Side-chain replacements in a nanobody against a TfoX N-terminal domain-containing protein

The target is a TfoX N-terminal domain-containing protein from the Terrabacteria group.

Target sequence: MPVKPELREQVEAAIMSRGEVTPRNMMGTTAYMVRGRMFAFWVADGLVAKLSDRARQEFLDRKLGALFQGPQGRGFGEWTRLHLEKQDDLPAVLEGAKHAYEYVRGSAEGAPRSKAKRKGRRK

Starting nanobody, numbered sequentially along the chain: QVQLQESGGGLVQAGGSLRLSCAASGRTSSIATMGWFRQAPGTEREFVAAIIWNNGKTYYADSVKGRFTISIDKAKNTVYLQMNSLKPEDTAVYYCAATVLLSPDGLKRYWGQGTQVTVSS

Computed backbone of the complex, before any changes:
Amino acid sequence: MPVKPELREQVEAAIMSRGEVTPRNMMGTTAYMVRGRMFAFWVADGLVAKLSDRARQEFLDRKLGALFQGPQGRGFGEWTRLHLEKQDDLPAVLEGAKHAYEYVRGSAEGAPRSKAKRKGRRK
Amino acid sequence: QVQLQESGGGLVQAGGSLRLSCAASGRTSSIATMGWFRQAPGTEREFVAAIIWNNGKTYYADSVKGRFTISIDKAKNTVYLQMNSLKPEDTAVYYCAATVLLSPDGLKRYWGQGTQVTVSS
């Protein structure tokens, strides 16, 4: 079932209330970027979020999402589709979106930047 | 706490137009969205439109797309609903809603008192 606009607006508002988030329109959907890396995007029936292995397993165990497979299977183990059909689904989706943001943002912090002119704290 | 004050409801003939306003006061800095819901007698409250405060993106129920327009005036902490091409089935009490982001990452919705819109055939 397609995500209802009243549920989507609440999730997007929470995502966009965080710092450094850039939305991008990609292939007819909105994806959310932090520090140049995608952490979530919409599909017809939910929000796909990039979760750490631990968080992904928790969501799967609680039946709050399903593994998401891209066309090539790349990024396969970290992407989880969070179901969003009714208001009661929002707490889990908001939790997953928050985790994805923090997870991807934290991973980007450790990466070298391009960046020749900036202090990267490396390794 | 956010307080919401609606205005602009009334009686209008089918095909007519009406503009609703809702002013927010109190702790408005944490508002993430504002929007409108409506409820006709014997029905559940239904979503009409919403606007995301910081980027202006809008959302509409299918039943009102192309006829209703939501907008904001941030300086006045006010959201508007311009309703054009009104139909008898648009008759309802219209409620302003503000959704705030709570710490840690919860959402809470605040409601106005409602304003009656009646569309006669």
């Amino acid at each position: 079932m397609p995500v209802k606009p009243e549920l989507r607006e609440q999730v997007e508002a929470a995502i966009m209330s965080r710092g450094e988030v850039t939305p991008r329109n990609m292939m007819g959907t909105t994806a959310y970027m932090v520090r140049g890396r995608m952490f979530a995007f919409w599909v017809a029936d939910g929000l796909v979020a990039k979760l750490s292995d631990r968080a992904r397993q928790e969501f799967l165990d609680r039946k709050l999402g399903a593994l998401f497979q891209g066309p090539q299977g790349r990024g396969f183990g970290e992407w989880t589709r969070l179901h969003l059909e009714k208001q009661d689904d929002l707490p889990a989706v908001l939790e997953g979106a928050k985790h994805a943001y923090e997870y991807v943002r934290g991973s980007a912090e450790g990466a070298p930047r391009s960046k020749a002119k900036r202090k990267g704290r490396r390794k | 706490q956010v307080q919401l004050q609606e205005s602009g409801g009334g009686l209008v003939q089918a095909g007519g137009s009406l503009r609703l306003s809702c002013a927010a006061s109190g702790r408005t800095s944490s508002i993430a969205t504002m929007g409108w819901f409506r409820q006709a007698p014997g029905t559940e409250r239904e979503f009409v439109a919403a606007i995301i405060w910081n980027n202006g993106k809008t959302y509409y129920a299918d039943s009102v797309k192309g006829r209703f327009t939501i907008s904001i005036d941030k300086a006045k902490n006010t959201v508007y609903l311009q309703m054009n091409s009104l139909k008898p089935e648009d008759t309802a009490v219209y409620y302003c809603a503000a959704t705030v982001l709570l710490s840690p990452d919860g959402l809470k919705r605040y409601w106005g008192q409602g304003t009656q819109v009646t569309v006669s055939s």

All structures and outcomes here come from computational predictions of the binding interface, and none is measured.

Round 1. Would changing the binder's Thr33 to Tyr, Ile52 to Val and Asp105 to Gly tighten or loosen its grip on the target?

Prediction: Loosen it. In the starting design, our first reference, Thr33 in CDR1 hydrogen-bonds to target Glu9, Ile52 in CDR2 rests against target Glu12 and Ala13, and Asp105 in CDR3 forms a salt bridge with target Lys98. The variant cannot be placed reliably on the target, and no single replacement can be blamed.

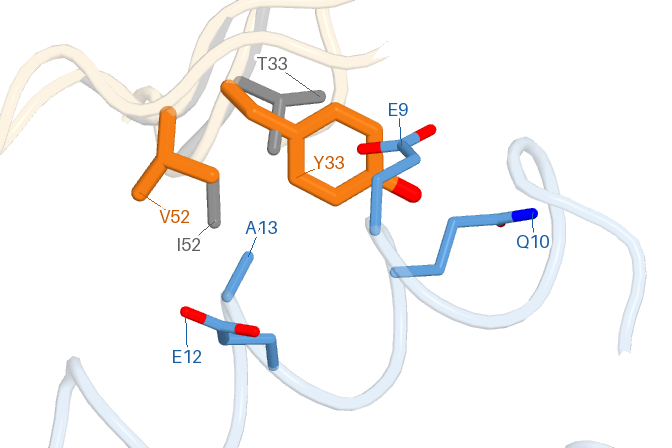
Thr33 to Tyr and Ile52 to Val, overlaid on the reference pose near target Glu9, Glu12 and Ala13, with old side chains gray, new ones orange and target residues blue. These views use one predicted model apiece and draw its polar contacts as dashes; only those that persist from model to model count as bonds in the text.

Round 2. With Thr33 to Ser, Asn54 to Ser and Arg109 to Asp, is binding tightened or loosened?

Prediction: Greatly loosened, by the look of it. In the reference, Asn54 in CDR2 hydrogen-bonds to the backbone of target Met16, while Arg109 in CDR3 forms a salt bridge with target Glu9, also Thr33's partner. No dependable pose emerges. Aspartate could repel Glu9, though either serine may contribute to the loss.

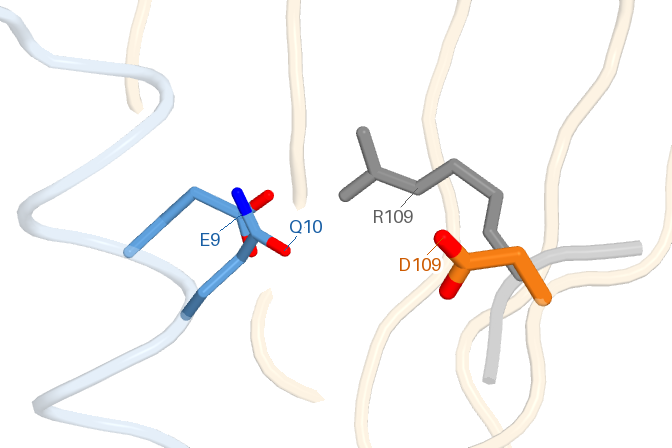
Arg109 to Asp, overlaid on the reference pose beside target Glu9 and Gln10.

Round 3. Does Arg109 to Ser alone enhance binding to the target?

Prediction: No, it sharply reduces expected binding. Serine is too short to stand in for arginine and has no charge to pair with target Glu9. This one replacement leaves the binder without a convincing pose, suggesting that the salt bridge anchors the interface.

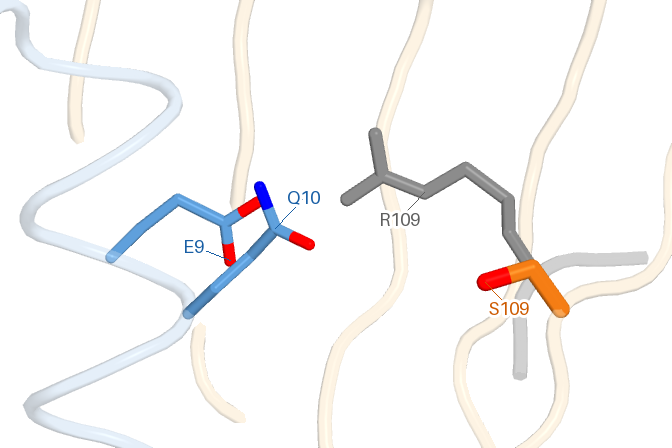
Arg109 to Ser, overlaid on the reference pose beside target Glu9 and Gln10.

Round 4. Would Ile52 to Leu together with Arg109 to Thr tighten or loosen the grip?

Prediction: Loosen it considerably. Leucine reshapes the hydrophobic side chain that meets target Glu12 and Ala13, and threonine cannot form a salt bridge with target Glu9. The new contacts are uncertain. Losing arginine could account for the whole result, so little is learned about leucine.

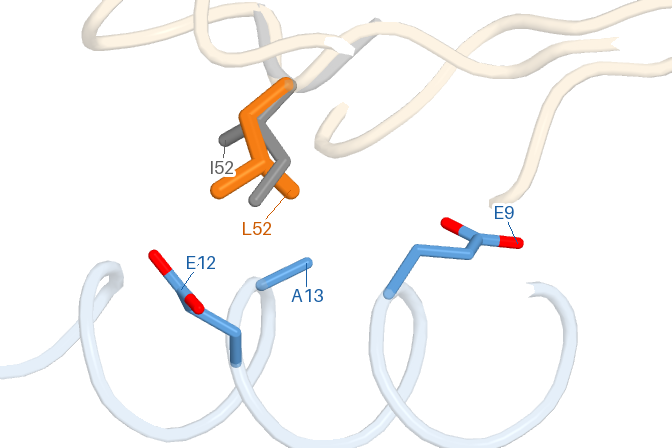
Ile52 to Leu, overlaid on the reference pose near target Glu9, Glu12 and Ala13.

Round 5. With Thr33 to Leu and Arg109 to Tyr, is binding tightened or loosened?

Prediction: Much loosened, it appears. Both original residues make polar contacts with target Glu9. Leucine has no hydroxyl to offer that carboxylate and tyrosine has no positive charge, which may be why the variant finds no trustworthy placement.

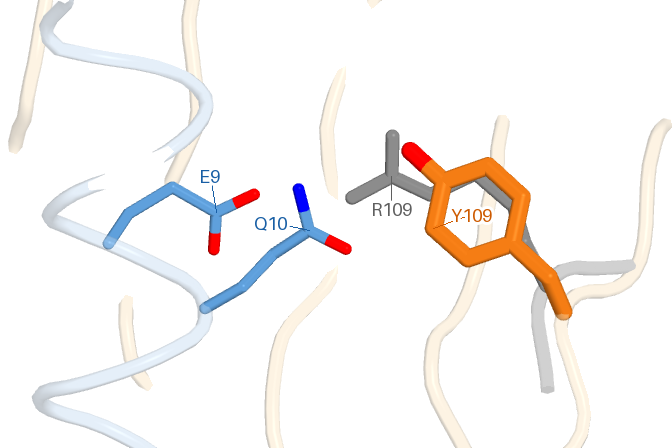
Arg109 to Tyr, overlaid on the reference pose beside target Glu9 and Gln10.

Round 6. Does the variant with Lys57 to His and Asp105 to Gly enhance binding?

Prediction: Yes, it enhances modelled binding. Lys57 in CDR2 forms a salt bridge with target Glu12 but sits near the like charge of target Arg8. Histidine still lies against Glu12 and hydrogen-bonds to it, and being mostly neutral it may ease the repulsion. Gly105 gives up the salt bridge to target Lys98 and only grazes target Leu94, so that bridge seems dispensable. Neither replacement can be credited alone, and both enter the new reference.

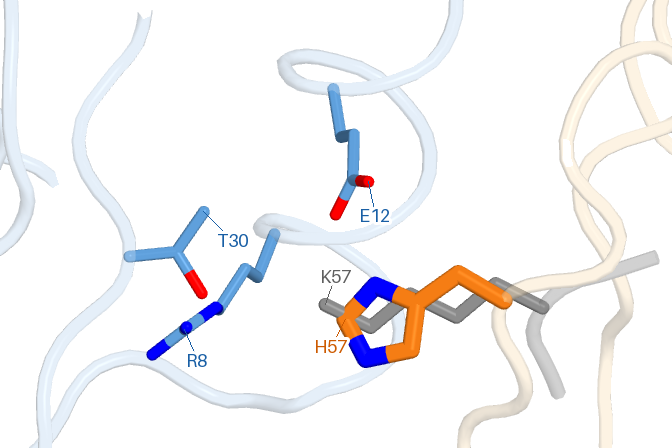
Lys57 to His, with target Arg8, Glu12 and Thr30.

Round 7. Would Tyr59 to Ser tighten or loosen the hold on the target?

Prediction: Loosen it severely. Tyr59 in CDR2 lies across target Pro5, Arg8 and Glu9 and hydrogen-bonds to target Glu12. Serine keeps a hydroxyl but probably cannot reach as far or cover this stretch of helix, and the binder's position becomes uncertain.

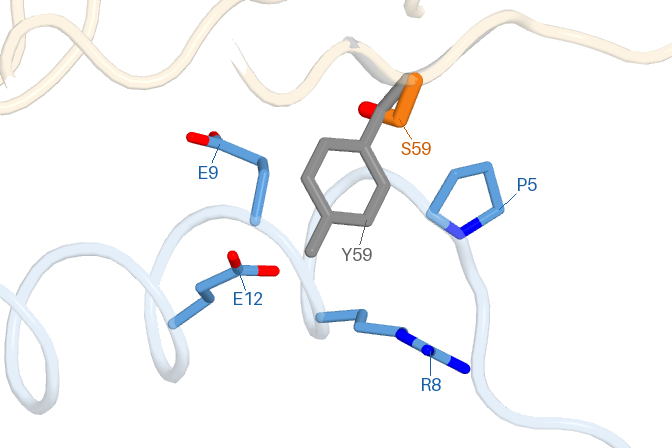
Tyr59 to Ser, overlaid on the reference pose near target Pro5, Arg8, Glu9 and Glu12.

Round 8. With Tyr59 to Val, is binding tightened or loosened?

Prediction: Greatly loosened, by the look of it. Valine has neither the broad ring that covers target Pro5, Arg8 and Glu9 nor a hydroxyl for target Glu12, and no reliable pose results. A small hydrophobic side chain apparently serves no better than a small polar one.

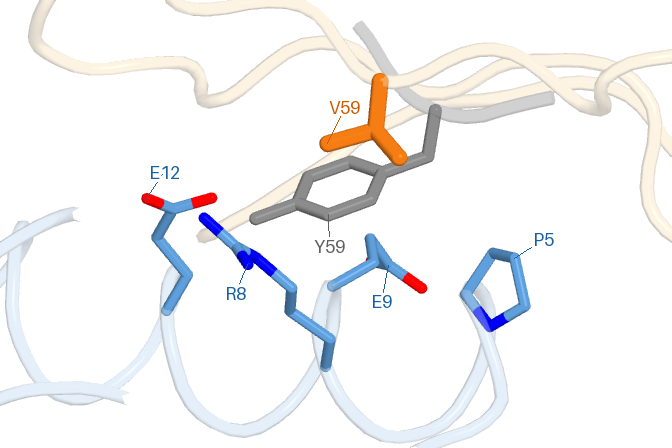
Tyr59 to Val, with target Pro5, Arg8, Glu9 and Glu12.

Round 9. Does the Pro104 to Leu variant enhance binding?

Prediction: No, computed binding is about the same. Pro104 in CDR3 only brushes target Lys98, and leucine makes no lasting contact with the target. Extra hydrophobic bulk seems to find nothing to settle against, and the reference keeps proline.

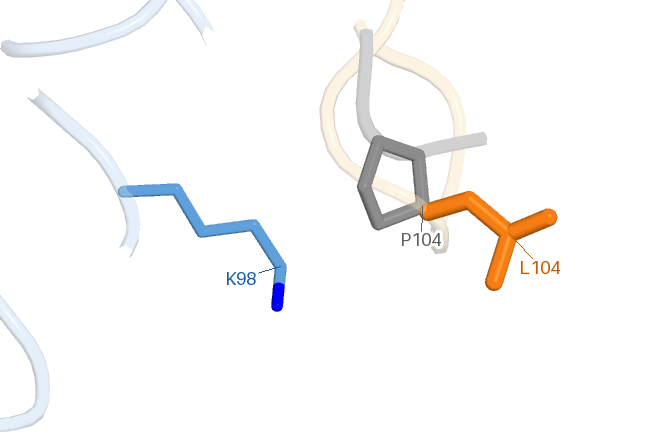
Pro104 to Leu, with target Lys98.

Round 10. Would Thr33 to Gly, His57 to Lys and Gly106 to Ser together tighten or loosen the grip?

Prediction: Tighten it. Gly33 loses the hydrogen bond to target Glu9, and position 106 in CDR3 has no steady target contact before or after. Lys57 regains its salt bridge with target Glu12, along with its closeness to target Arg8. Elsewhere, binder Ala32 now meets target Ala13 and binder Ile52 reaches target Met16, while binder Leu101 leaves target Ala14.

Removing the side chain at 33 may let neighbouring residues settle against the helix, but the replacements are not tested separately. The return of lysine also cautions against crediting histidine for round 6. This variant becomes the reference.

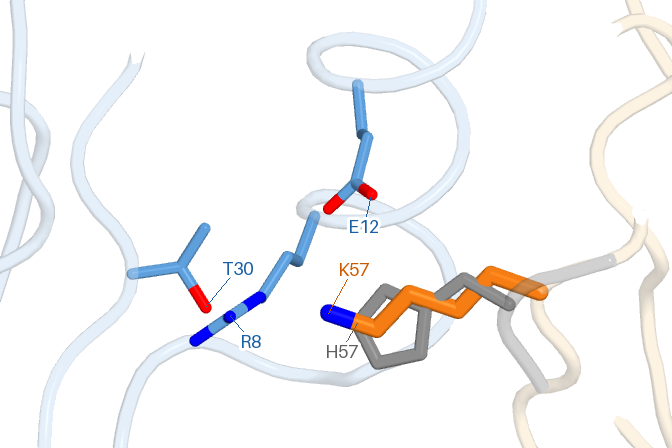
His57 to Lys, with target Arg8, Glu12 and Thr30.

Round 11. With Pro104 to Ala and Arg109 to Gly, is binding tightened or loosened?

Prediction: Loosened a great deal, it seems. In the current reference, Pro104 rests on target Lys98, and Arg109 lies against target Gln10 as well as pairing with target Glu9. The variant has no clear pose. Since leucine at 104 is tolerated in round 9, removing the arginine side chain is the likelier cause.

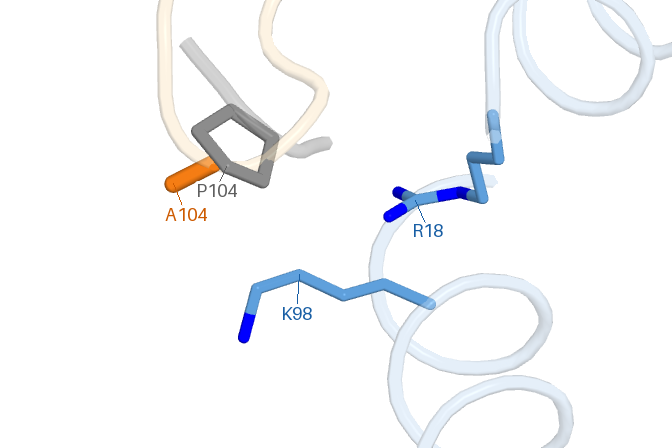
Pro104 to Ala, overlaid on the reference pose near target Arg18 and Lys98.

Round 12. Does the Pro104 to Glu variant enhance binding?

Prediction: Yes, it enhances predicted binding. Glutamate only skims target Lys98 and forms no salt bridge, so its own contacts do not explain the gain. Elsewhere, binder Asn55 gains contact with target Met16, and binder Leu101 with target Ala14 and Arg18. Binder Lys57 loses its packing against target Glu12 but keeps the salt bridge.

The negative charge may draw the loop toward target Arg18 and Lys98 from a distance, which uncharged leucine could not do. Glu104 joins the reference.

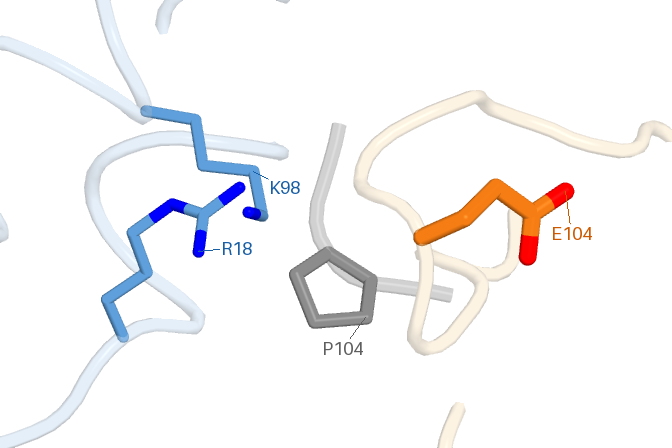
Pro104 to Glu, with target Arg18 and Lys98.

Round 13. Would Arg109 to Tyr on its own tighten or loosen the grip?

Prediction: Loosen it sharply. Arginine's contacts with target Glu9 and Gln10 give way to an uncertain pose. Tyrosine is large and can donate a hydrogen bond, so the result suggests that this site needs positive charge as well as reach.

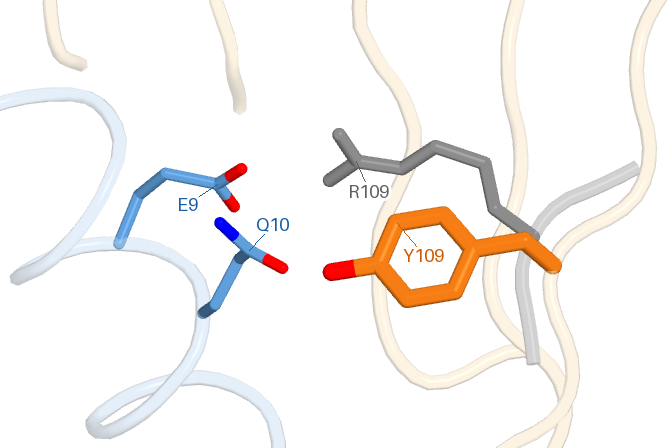
Arg109 to Tyr, overlaid on the reference pose beside target Glu9 and Gln10.

Round 14. With Tyr59 to Arg, is binding tightened or loosened?

Prediction: Greatly loosened, by all appearances. Arginine could in principle pair with target Glu9 or Glu12, yet no credible placement emerges. It lacks the aromatic ring that covers target Pro5, Arg8 and Glu9, and it may repel Arg8. Taken with serine and valine, this points to a need for tyrosine's shape.

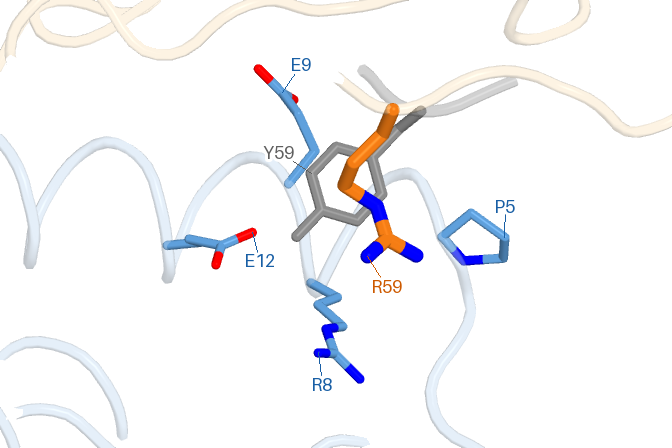
Tyr59 to Arg, with target Pro5, Arg8, Glu9 and Glu12.

Round 15. Does combining Gly33 to Tyr, Ile52 to Val and Glu104 to Gly enhance binding?

Prediction: No, it greatly reduces expected binding. In the reference, Gly33 makes no steady contact, Ile52 spans target Glu9, Glu12, Ala13 and Met16, and Glu104 grazes target Lys98. The variant cannot be positioned with confidence. Tyrosine may crowd the interface, valine may cover less of the helix, and glycine removes the glutamate favored in round 12, but their shares are unknown.

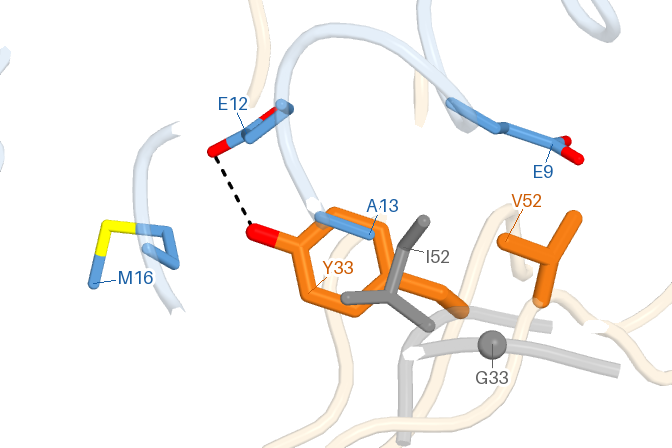
Ile52 to Val and Gly33 to Tyr, with target Glu9, Glu12, Ala13 and Met16.

Round 16. Would Ser103 to Gly, Leu107 to Ile and Arg109 to Tyr, all in CDR3, tighten or loosen the grip?

Prediction: Loosen it drastically. Ser103 has only a glancing contact with target Lys98, Leu107 nestles against target Gln10 and Leu94, and Arg109 holds target Glu9 and Gln10. No dependable pose remains. Tyrosine at 109 causes a large predicted loss by itself, so the other two replacements cannot be judged.

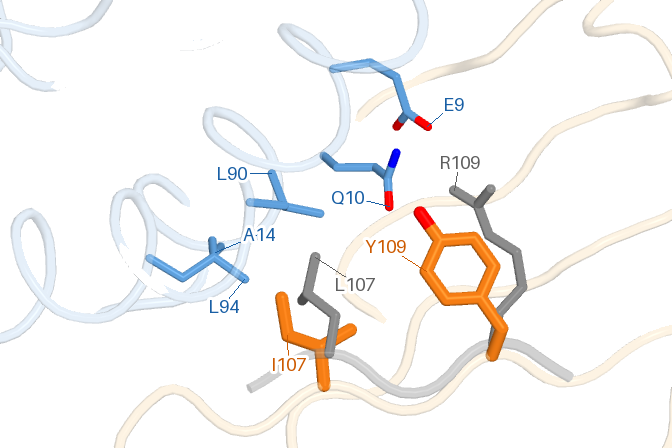
Leu107 to Ile and Arg109 to Tyr, overlaid on the reference pose near target Glu9, Gln10 and Leu94.

The best design is the reference from round 12, predicted to bind far better than the start. It carries Thr33 to Gly, Pro104 to Glu, Asp105 to Gly and Gly106 to Ser, with position 57 back at lysine.

Final sequence: QVQLQESGGGLVQAGGSLRLSCAASGRTSSIAGMGWFRQAPGTEREFVAAIIWNNGKTYYADSVKGRFTISIDKAKNTVYLQMNSLKPEDTAVYYCAATVLLSEGSLKRYWGQGTQVTVSS

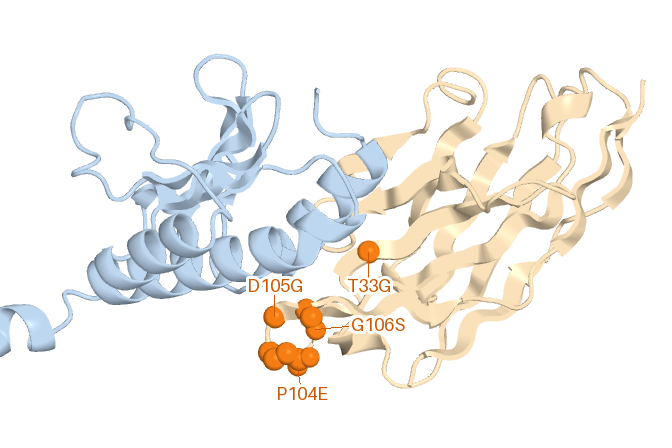
The whole final complex, with the target pale blue, the binder pale orange and side chains that differ from the start as orange spheres.

The predictions favor a binder that meets the target's helical Glu9 and Glu12 with two anchors: Arg109 for a salt bridge to Glu9, and Tyr59 for broad ring packing and a hydrogen bond to Glu12. Around them, the best design keeps positive Lys57 beside target Glu12 and polar Asn54 at the backbone of target Met16. Hydrophobic Ile52, Leu101, Leu107 and framework Phe47 cover the target's surface, though none is tested alone.

The predicted gains come with changes around this core: glutamate at 104 and, as parts of combinations, glycine at 33 and 105 and serine at 106. The predictions argue against replacing Arg109 or Tyr59 and, less certainly, against pairing a bulky residue at 33 with a smaller one at 52.